# Mutating a minibinder against an ArsR family regulator

The surface this minibinder covers on its target, a DNA-binding transcriptional regulator of the ArsR family, is mostly helical. It mixes nonpolar side chains with polar and charged ones, and the 72-residue binder lays its second and third helices across it.

Target sequence: MGHGVEGRDRPSGRLDSDAAEHVATTLQALATPSRLLILTELRQGPRAVNDLADAIGLEQSAVSHQLRLLRNLGLVVGTRAGRSITYSLYDDHVAQLLDEAIYHSEHLRLGLVDRPRTAG

Starting binder: QNPAGSPAQLREGKRMAEYVKRNPEKFSPGIQDLAEAYLELLEKYEKGEATYEDEQLLAIIRIVLRLAIKSQ

Backbone model:
């Protein structure tokens, strides 16, 4: 069964050029270690900028600039809570995308072709 | 290769960011924010204070701004 709960997540056909550029830009955002660290930290739960910066070991301004990019690309969402903003992953599709990228990368790093992932 | 791009690319990004700022009604708040981020990062870069990650941000924000302007 498909995973597009709020709409069709499956491509219905070929990407046009404009859509391909958008998808490529989104994937490029994931292809940077610092942004992956931000996103995987947010996978554990909502975080403010200072908490993210502490967890990742980057300056708050650097994390803030990256969050502004990620928010525009639809990878994170910010929710205002008083005078601060708490960030979280945009939705479960982003979480699944991260999980698949990490699992695939781990598979390749370990050189596993015959090590199927078992249930549990 | 320079992660931030060539001098011509940096100038193009500045021009795009300034265009977005001059035309705020044409762009989402997110694009307006990225235009400001680009100019902040560019200033840091020109002072020799940009990190590798700042340079990568300049490049990808330029792509996002170009796409937003193209959509006009």
């Amino acid at each position: 069964m498909g995973h597009g709960v709020e709409g069709r997540d499956r491509p219905s056909g070929r990407l046009d050029s404009d859509a391909a550029e958008h998808v490529a830009t989104t994937l490029q955002a994931l292809a940077t270690p610092s942004r992956l660290l931000i996103l995987t930290e947010l996978r554990q739960g909502p975080r403010a900028v200072n908490d993210l910066a502490d967890a990742i070991g980057l300056e708050q301004s650097a994390v803030s600039h990256q969050l502004r990019l990620l928010r525009n690309l639809g990878l994170v969402v910010g929710t205002r809570a008083g005078r601060s903003i708490t960030y979280s992953l945009y939705d479960d599709h982003v979480a699944q995308l991260l999980d698949e990228a990490i699992y695939h990368s781990e598979h390749l790093r370990l050189g596993l072709v015959d090590r199927p992932r078992t249930a549990g | 290769q320079n992660p931030a791009g060539s001098p011509a690319q940096l100038r193009e990004g500045k021009r795009m960011a300034e265009y977005v700022k001059r035309n705020p009604e044409k762009f989402s708040p997110g694009i307006q924010d990225l235009a400001e981020a680009y100019l902040e990062l560019l200033e840091k870069y020109e002072k020799g204070e940009a990190t590798y990650e700042d340079e990568q941000l300049l490049a990808i924000i330029r792509i996002v701004l170009r796409l937003a302007i193209k959509s006009q």

At the outset, binder helix 2 meets target H65, R68, L69 and N72, while helix 3 reaches from target Q66 and L69 across to D18 and E21. All structures and effects on binding here are computational predictions, with nothing measured. Each step mutates the working design, meaning the best binder so far, and is compared with it.

## Step 1: L57E

With L57E, affinity for the target is predicted to decrease. Binder L57, on helix 3, rests against target H65, Q66 and L69, and the mutant has no reliable bound structure. In this setting, trading a nonpolar side chain for a charged one may cost packing without adequate compensation.

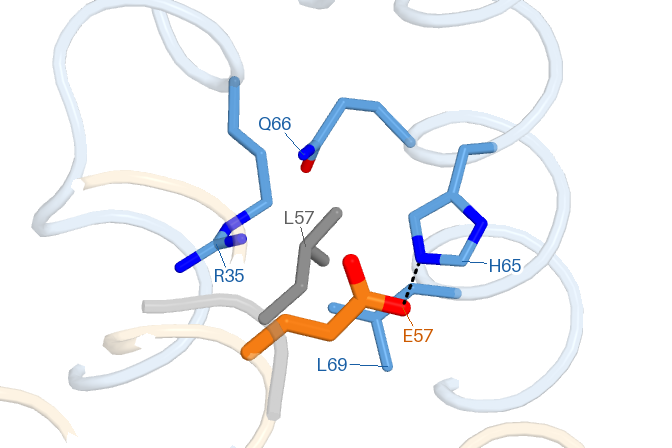
L57E near target R35, H65, Q66 and L69, with the old side chain gray, the new one orange and target residues blue. Dashes in these pictures mark polar contacts in a single prediction; the description keeps to bonds found in a majority of the models.

## Step 2: F27M/D33N/I60L

Predicted binding with F27M/D33N/I60L worsens. Binder F27 lies in a loop without lasting target contact, D33 forms a salt bridge with target R68, and I60 sits against target T25, Q28, A29 and L69. Neutralizing D33 is a plausible cost, but the mutant's placement is uncertain and the effects cannot be separated.

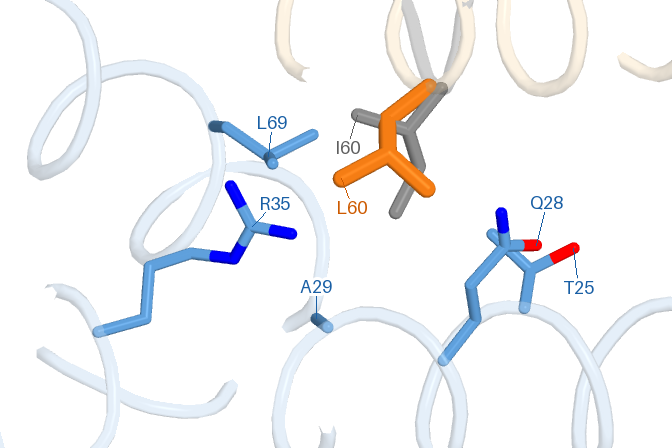
I60L, overlaid on the working design's pose, near target T25, Q28, A29 and L69.

## Step 3: I31V/K44N/E53R

If we introduce I31V/K44N/E53R, we can expect looser binding. The original side chains only graze the target: I31 at N72, K44 at E59, and E53 at S34, L58 and Q66. No dependable complex emerges, and such faint contacts do not explain the decline.

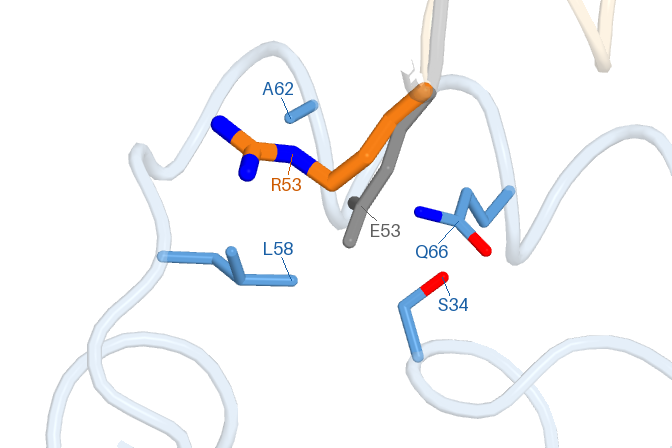
E53R, overlaid on the working design's pose, near target S34, L58, A62 and Q66.

## Step 4: I31V/E36R/L57Y

The binder bearing I31V/E36R/L57Y is predicted to underperform the working design. How it would dock is unclear. E36R puts a positive charge at a position that skims target R68, and tyrosine may be too bulky where binder L57 meets target H65, Q66 and L69.

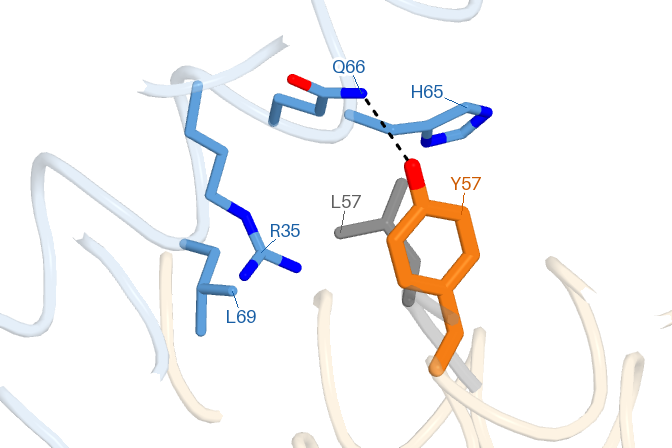
L57Y beside target R35, H65, Q66 and L69.

## Step 5: I31H/E40W/L57E

With I31H/E40W/L57E in place, modelled binding is weaker than for the working design. Binder E40, on helix 2, makes a hydrogen bond to target H65 and a salt bridge to R68. Tryptophan cannot keep that charge pairing, which may add to the cost of L57E, though there is no trustworthy structure to check.

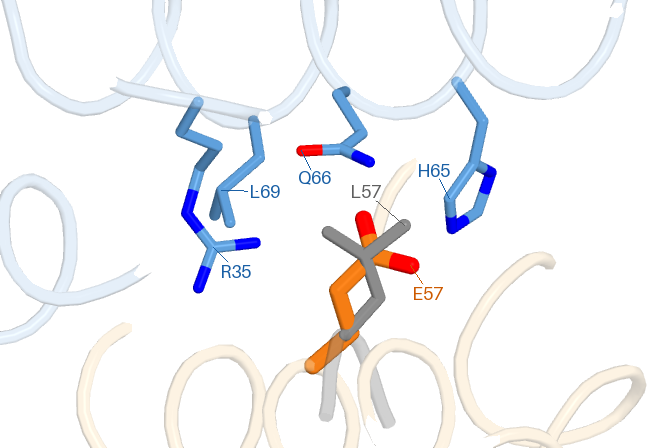
L57E from the triple mutant, beside target R35, H65, Q66 and L69.

## Step 6: I31S

The computed verdict on I31S is that it probably makes a better binder. Serine, like isoleucine, only brushes target N72. However, the backbone of neighbouring binder G30 gains a hydrogen bond to N72, while binder I60 loses touch with target T25. A small polar side chain may let this end of helix 2 settle differently. I31S is carried forward.

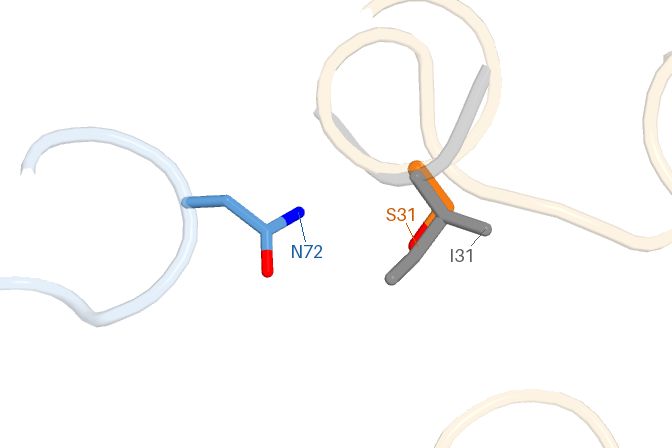
I31S next to target N72.

## Step 7: G30K

With G30K, predicted affinity for the target increases. Lysine keeps the backbone hydrogen bond to target N72 and adds packing against that residue, while binder A37 comes into contact with target R68. Lysine also favors a helix more than glycine does, which may help. The working design now carries G30K/I31S.

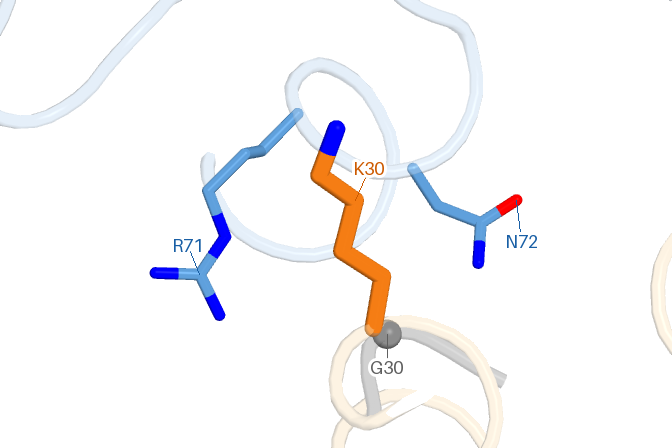
G30K next to target R71 and N72.

## Step 8: L57E

Computed binding with L57E worsens sharply. Binder L57 still lies against target H65, Q66 and L69 in the working design, and the glutamate version again cannot be placed with confidence. The mutations at binder positions 30 and 31 are apparently not enough to accommodate it.

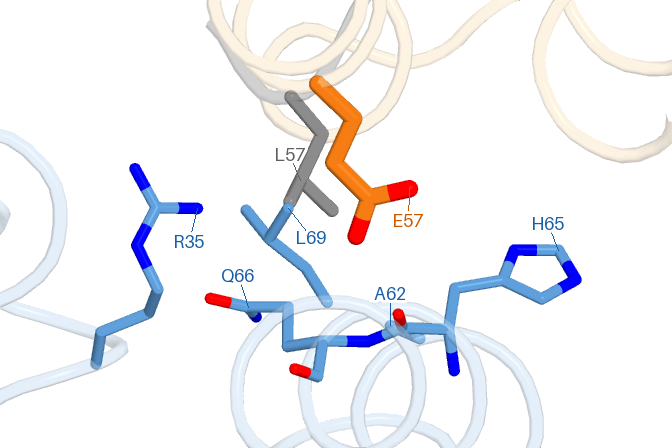
L57E among target R35, A62, H65, Q66 and L69.

## Step 9: L34F/E40W/I60Y

If we introduce L34F/E40W/I60Y, the prediction is much looser binding. Binder L34 touches target L69 and N72, binder I60 touches target Q28 and L69, and binder E40 bonds with target H65 and R68. Aromatic rings may overfill these sites while removing a salt bridge, but the mutant's binding mode is unresolved.

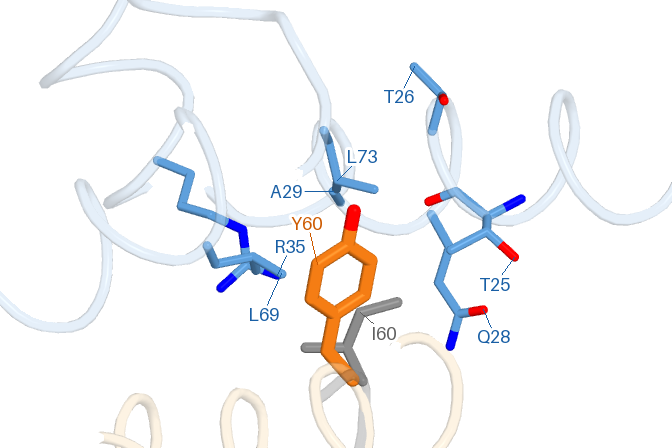
I60Y, overlaid on the working design's pose, near target T25, Q28, A29, L69 and L73.

## Step 10: L34E

The binder bearing L34E is expected to fall far short of the working design. The helix 2 leucine nestles against target L69 and N72, and with glutamate no convincing complex forms. Burying a carboxylate beside a target leucine probably costs more than it returns.

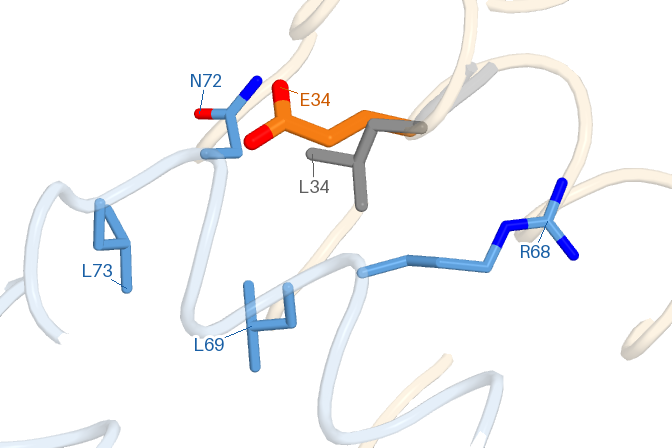
L34E, overlaid on the working design's pose, near target R68, L69, N72 and L73.

## Step 11: L57V

With L57V in place, predicted binding is far weaker than for the working design. Valine still meets target H65 and Q66 but no longer reaches L69. Binder E53 gains contact with target Q66, yet binder A37, I60 and V64 lose their packing against target R68, Q28 and L73, respectively. Being nonpolar is apparently not enough here, as the shorter side chain seems to disturb the fit of both helices.

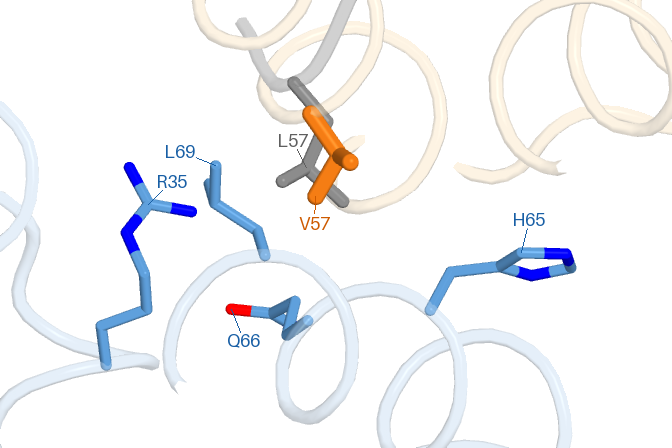
L57V beside target R35, H65, Q66 and L69.

## Step 12: K30N/Q56L/I61W

The computed verdict on K30N/Q56L/I61W is that it probably makes a far worse binder. Binder K30 engages target N72, while binder Q56 and I61 lightly touch target T32 and L69, respectively. Tryptophan may crowd L69, but without a credible bound structure or single mutants the cause stays open.

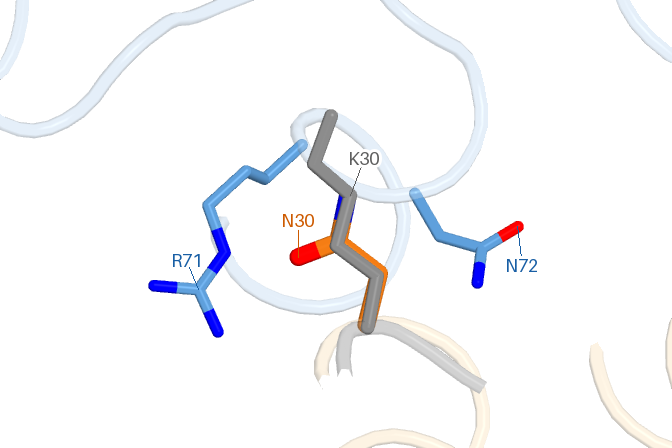
K30N, overlaid on the working design's pose, near target R71 and N72.

## Step 13: A37M/L57E/I60L

With A37M/L57E/I60L, affinity for the target is predicted to increase greatly. Where binder A37 meets only target R68, the longer methionine also reaches L69. Binder E57 keeps leucine's packing against target H65 and L69, and adds a salt bridge to R35 and hydrogen bonds to H65 and Q66. Binder L60 retains target Q28 and exchanges L69 for T25 and A29.

Helix 2 adjusts too. Binder D33 gains a hydrogen bond and packing with target N72, binder L34 shifts from target L69 to L73, and binder K30 and D33 lose their backbone hydrogen bonds to the target.

L57E alone is predicted to do great harm to this same working design in step 8, so A37M, I60L or both make the difference. They may seat the helices so that the glutamate finds polar partners to repay its loss of water. No single mutation can take the credit, and all three are carried forward.

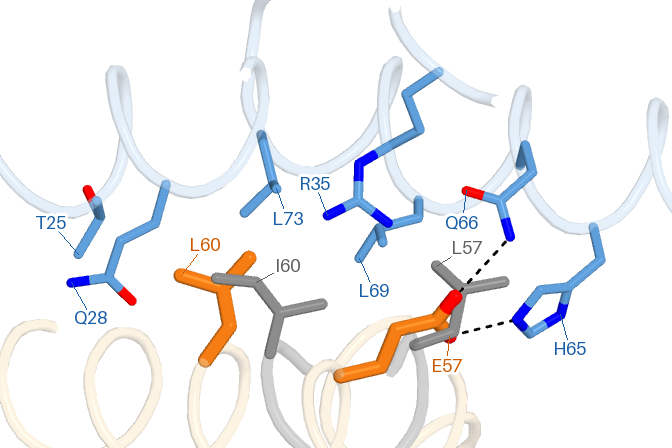
L57E and I60L among target T25, Q28, R35, H65, Q66 and L69.

## Step 14: L34N

Modelled binding with L34N worsens. Asparagine stays against target N72 and even forms a hydrogen bond to it, but loses leucine's contact with target L73. As with L34E, the result suggests that nonpolar packing is worth more here than a polar group.

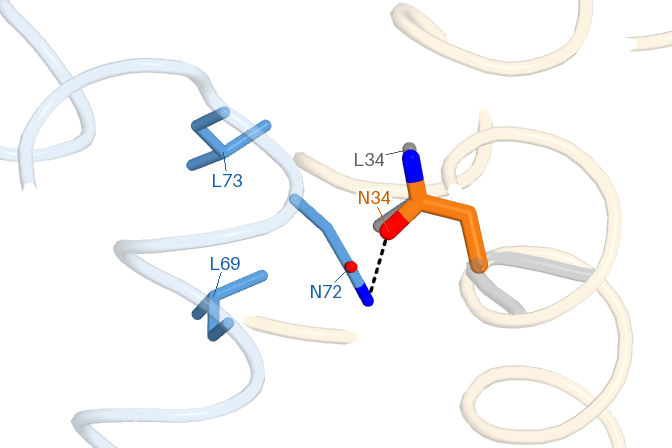
L34N beside target L69, N72 and L73.

## Step 15: K30F/E53N/E57Y

If we introduce K30F/E53N/E57Y, we can expect much looser binding. Binder K30 and E53 lean on target N72 and T32, respectively, while binder E57 links target R35, H65 and Q66. Tyrosine is bulkier and cannot supply the salt bridge to R35. That is a likely contributor, although the mutant's position on the target is uncertain.

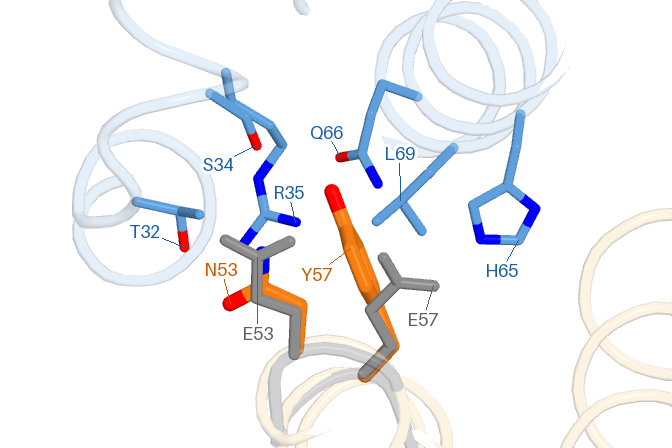
E57Y and E53N, overlaid on the working design's pose, near target T32, R35, H65 and Q66.

## Step 16: D33W/E36W/K70R

The binder bearing D33W/E36W/K70R is predicted to trail the working design by a wide margin. Binder D33 pairs with target R68 and R71, binder E36 skirts R68, and binder K70 pairs with target D18. No well-defined complex results. Since K70R preserves its charge, replacing the acids with large rings is the likelier cost.

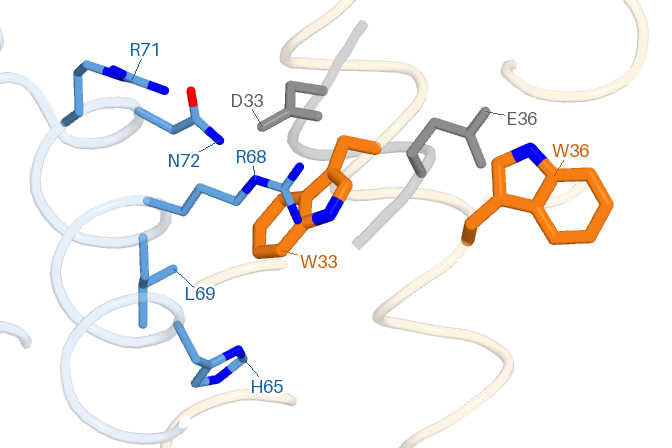
D33W and E36W near target H65, R68, R71 and N72.

## Step 17: E36R/E40R/I63V

With E36R/E40R/I63V in place, computed binding is far weaker than for the working design. Both new arginines sit close to target R68, so the salt bridge from binder E40 gives way to neighbouring like charges. At binder position 63, valine keeps target T25 but loses E21. Repulsion is a plausible cause, and the lost packing may add to it.

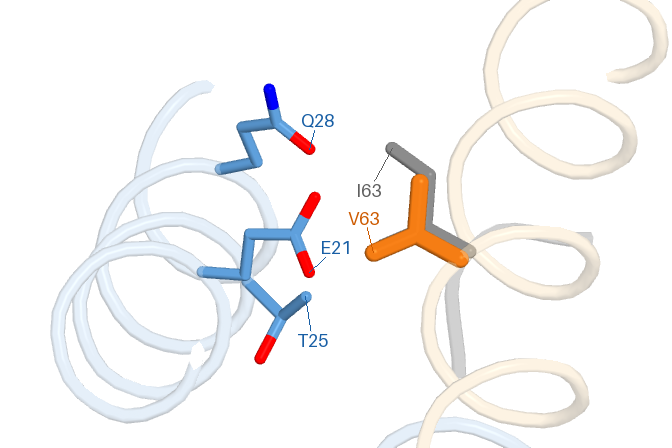
I63V beside target E21, T25 and Q28.

## The resulting design

The best design overall is the one from step 13, which carries G30K/I31S/A37M/L57E/I60L. It is predicted to bind far better than the starting binder, and its interface is modelled with confidence.

Final binder: QNPAGSPAQLREGKRMAEYVKRNPEKFSPKSQDLAEMYLELLEKYEKGEATYEDEQELALIRIVLRLAIKSQ

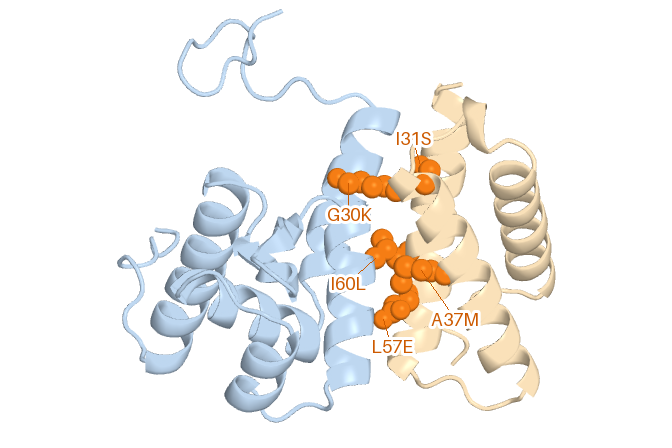
The final complex, with the target pale blue, the binder pale orange and the side chains that differ from the start as orange spheres.

## What this target wants from a binder

On binder helix 2, the predictions favor acids facing the target's arginines: D33 for R68 and R71, and E40 for R68. Beside these they favor nonpolar side chains, with binder L34 against target N72 and L73, and binder M37 against target R68 and L69. Near target N72, lysine is preferred to glycine at binder position 30, and serine to isoleucine at 31.

On helix 3, the favored design uses aliphatic L60, I61, I63, V64 and L67 to cover the target helix from E21 to A29, along with L69 and L73. Binder E53 rests on target T32, and binder K70 pairs with target D18. Position 57 depends on its surroundings. Glutamate, bonded to target R35, H65 and Q66, is favored in combination with binder M37 and L60, whereas leucine fares best without them.

The predictions argue against glutamate or asparagine at binder position 34 and valine at 57. They also disfavor positive charges near target R68 and large aromatic rings in the interface, although both warnings rest on combined mutations.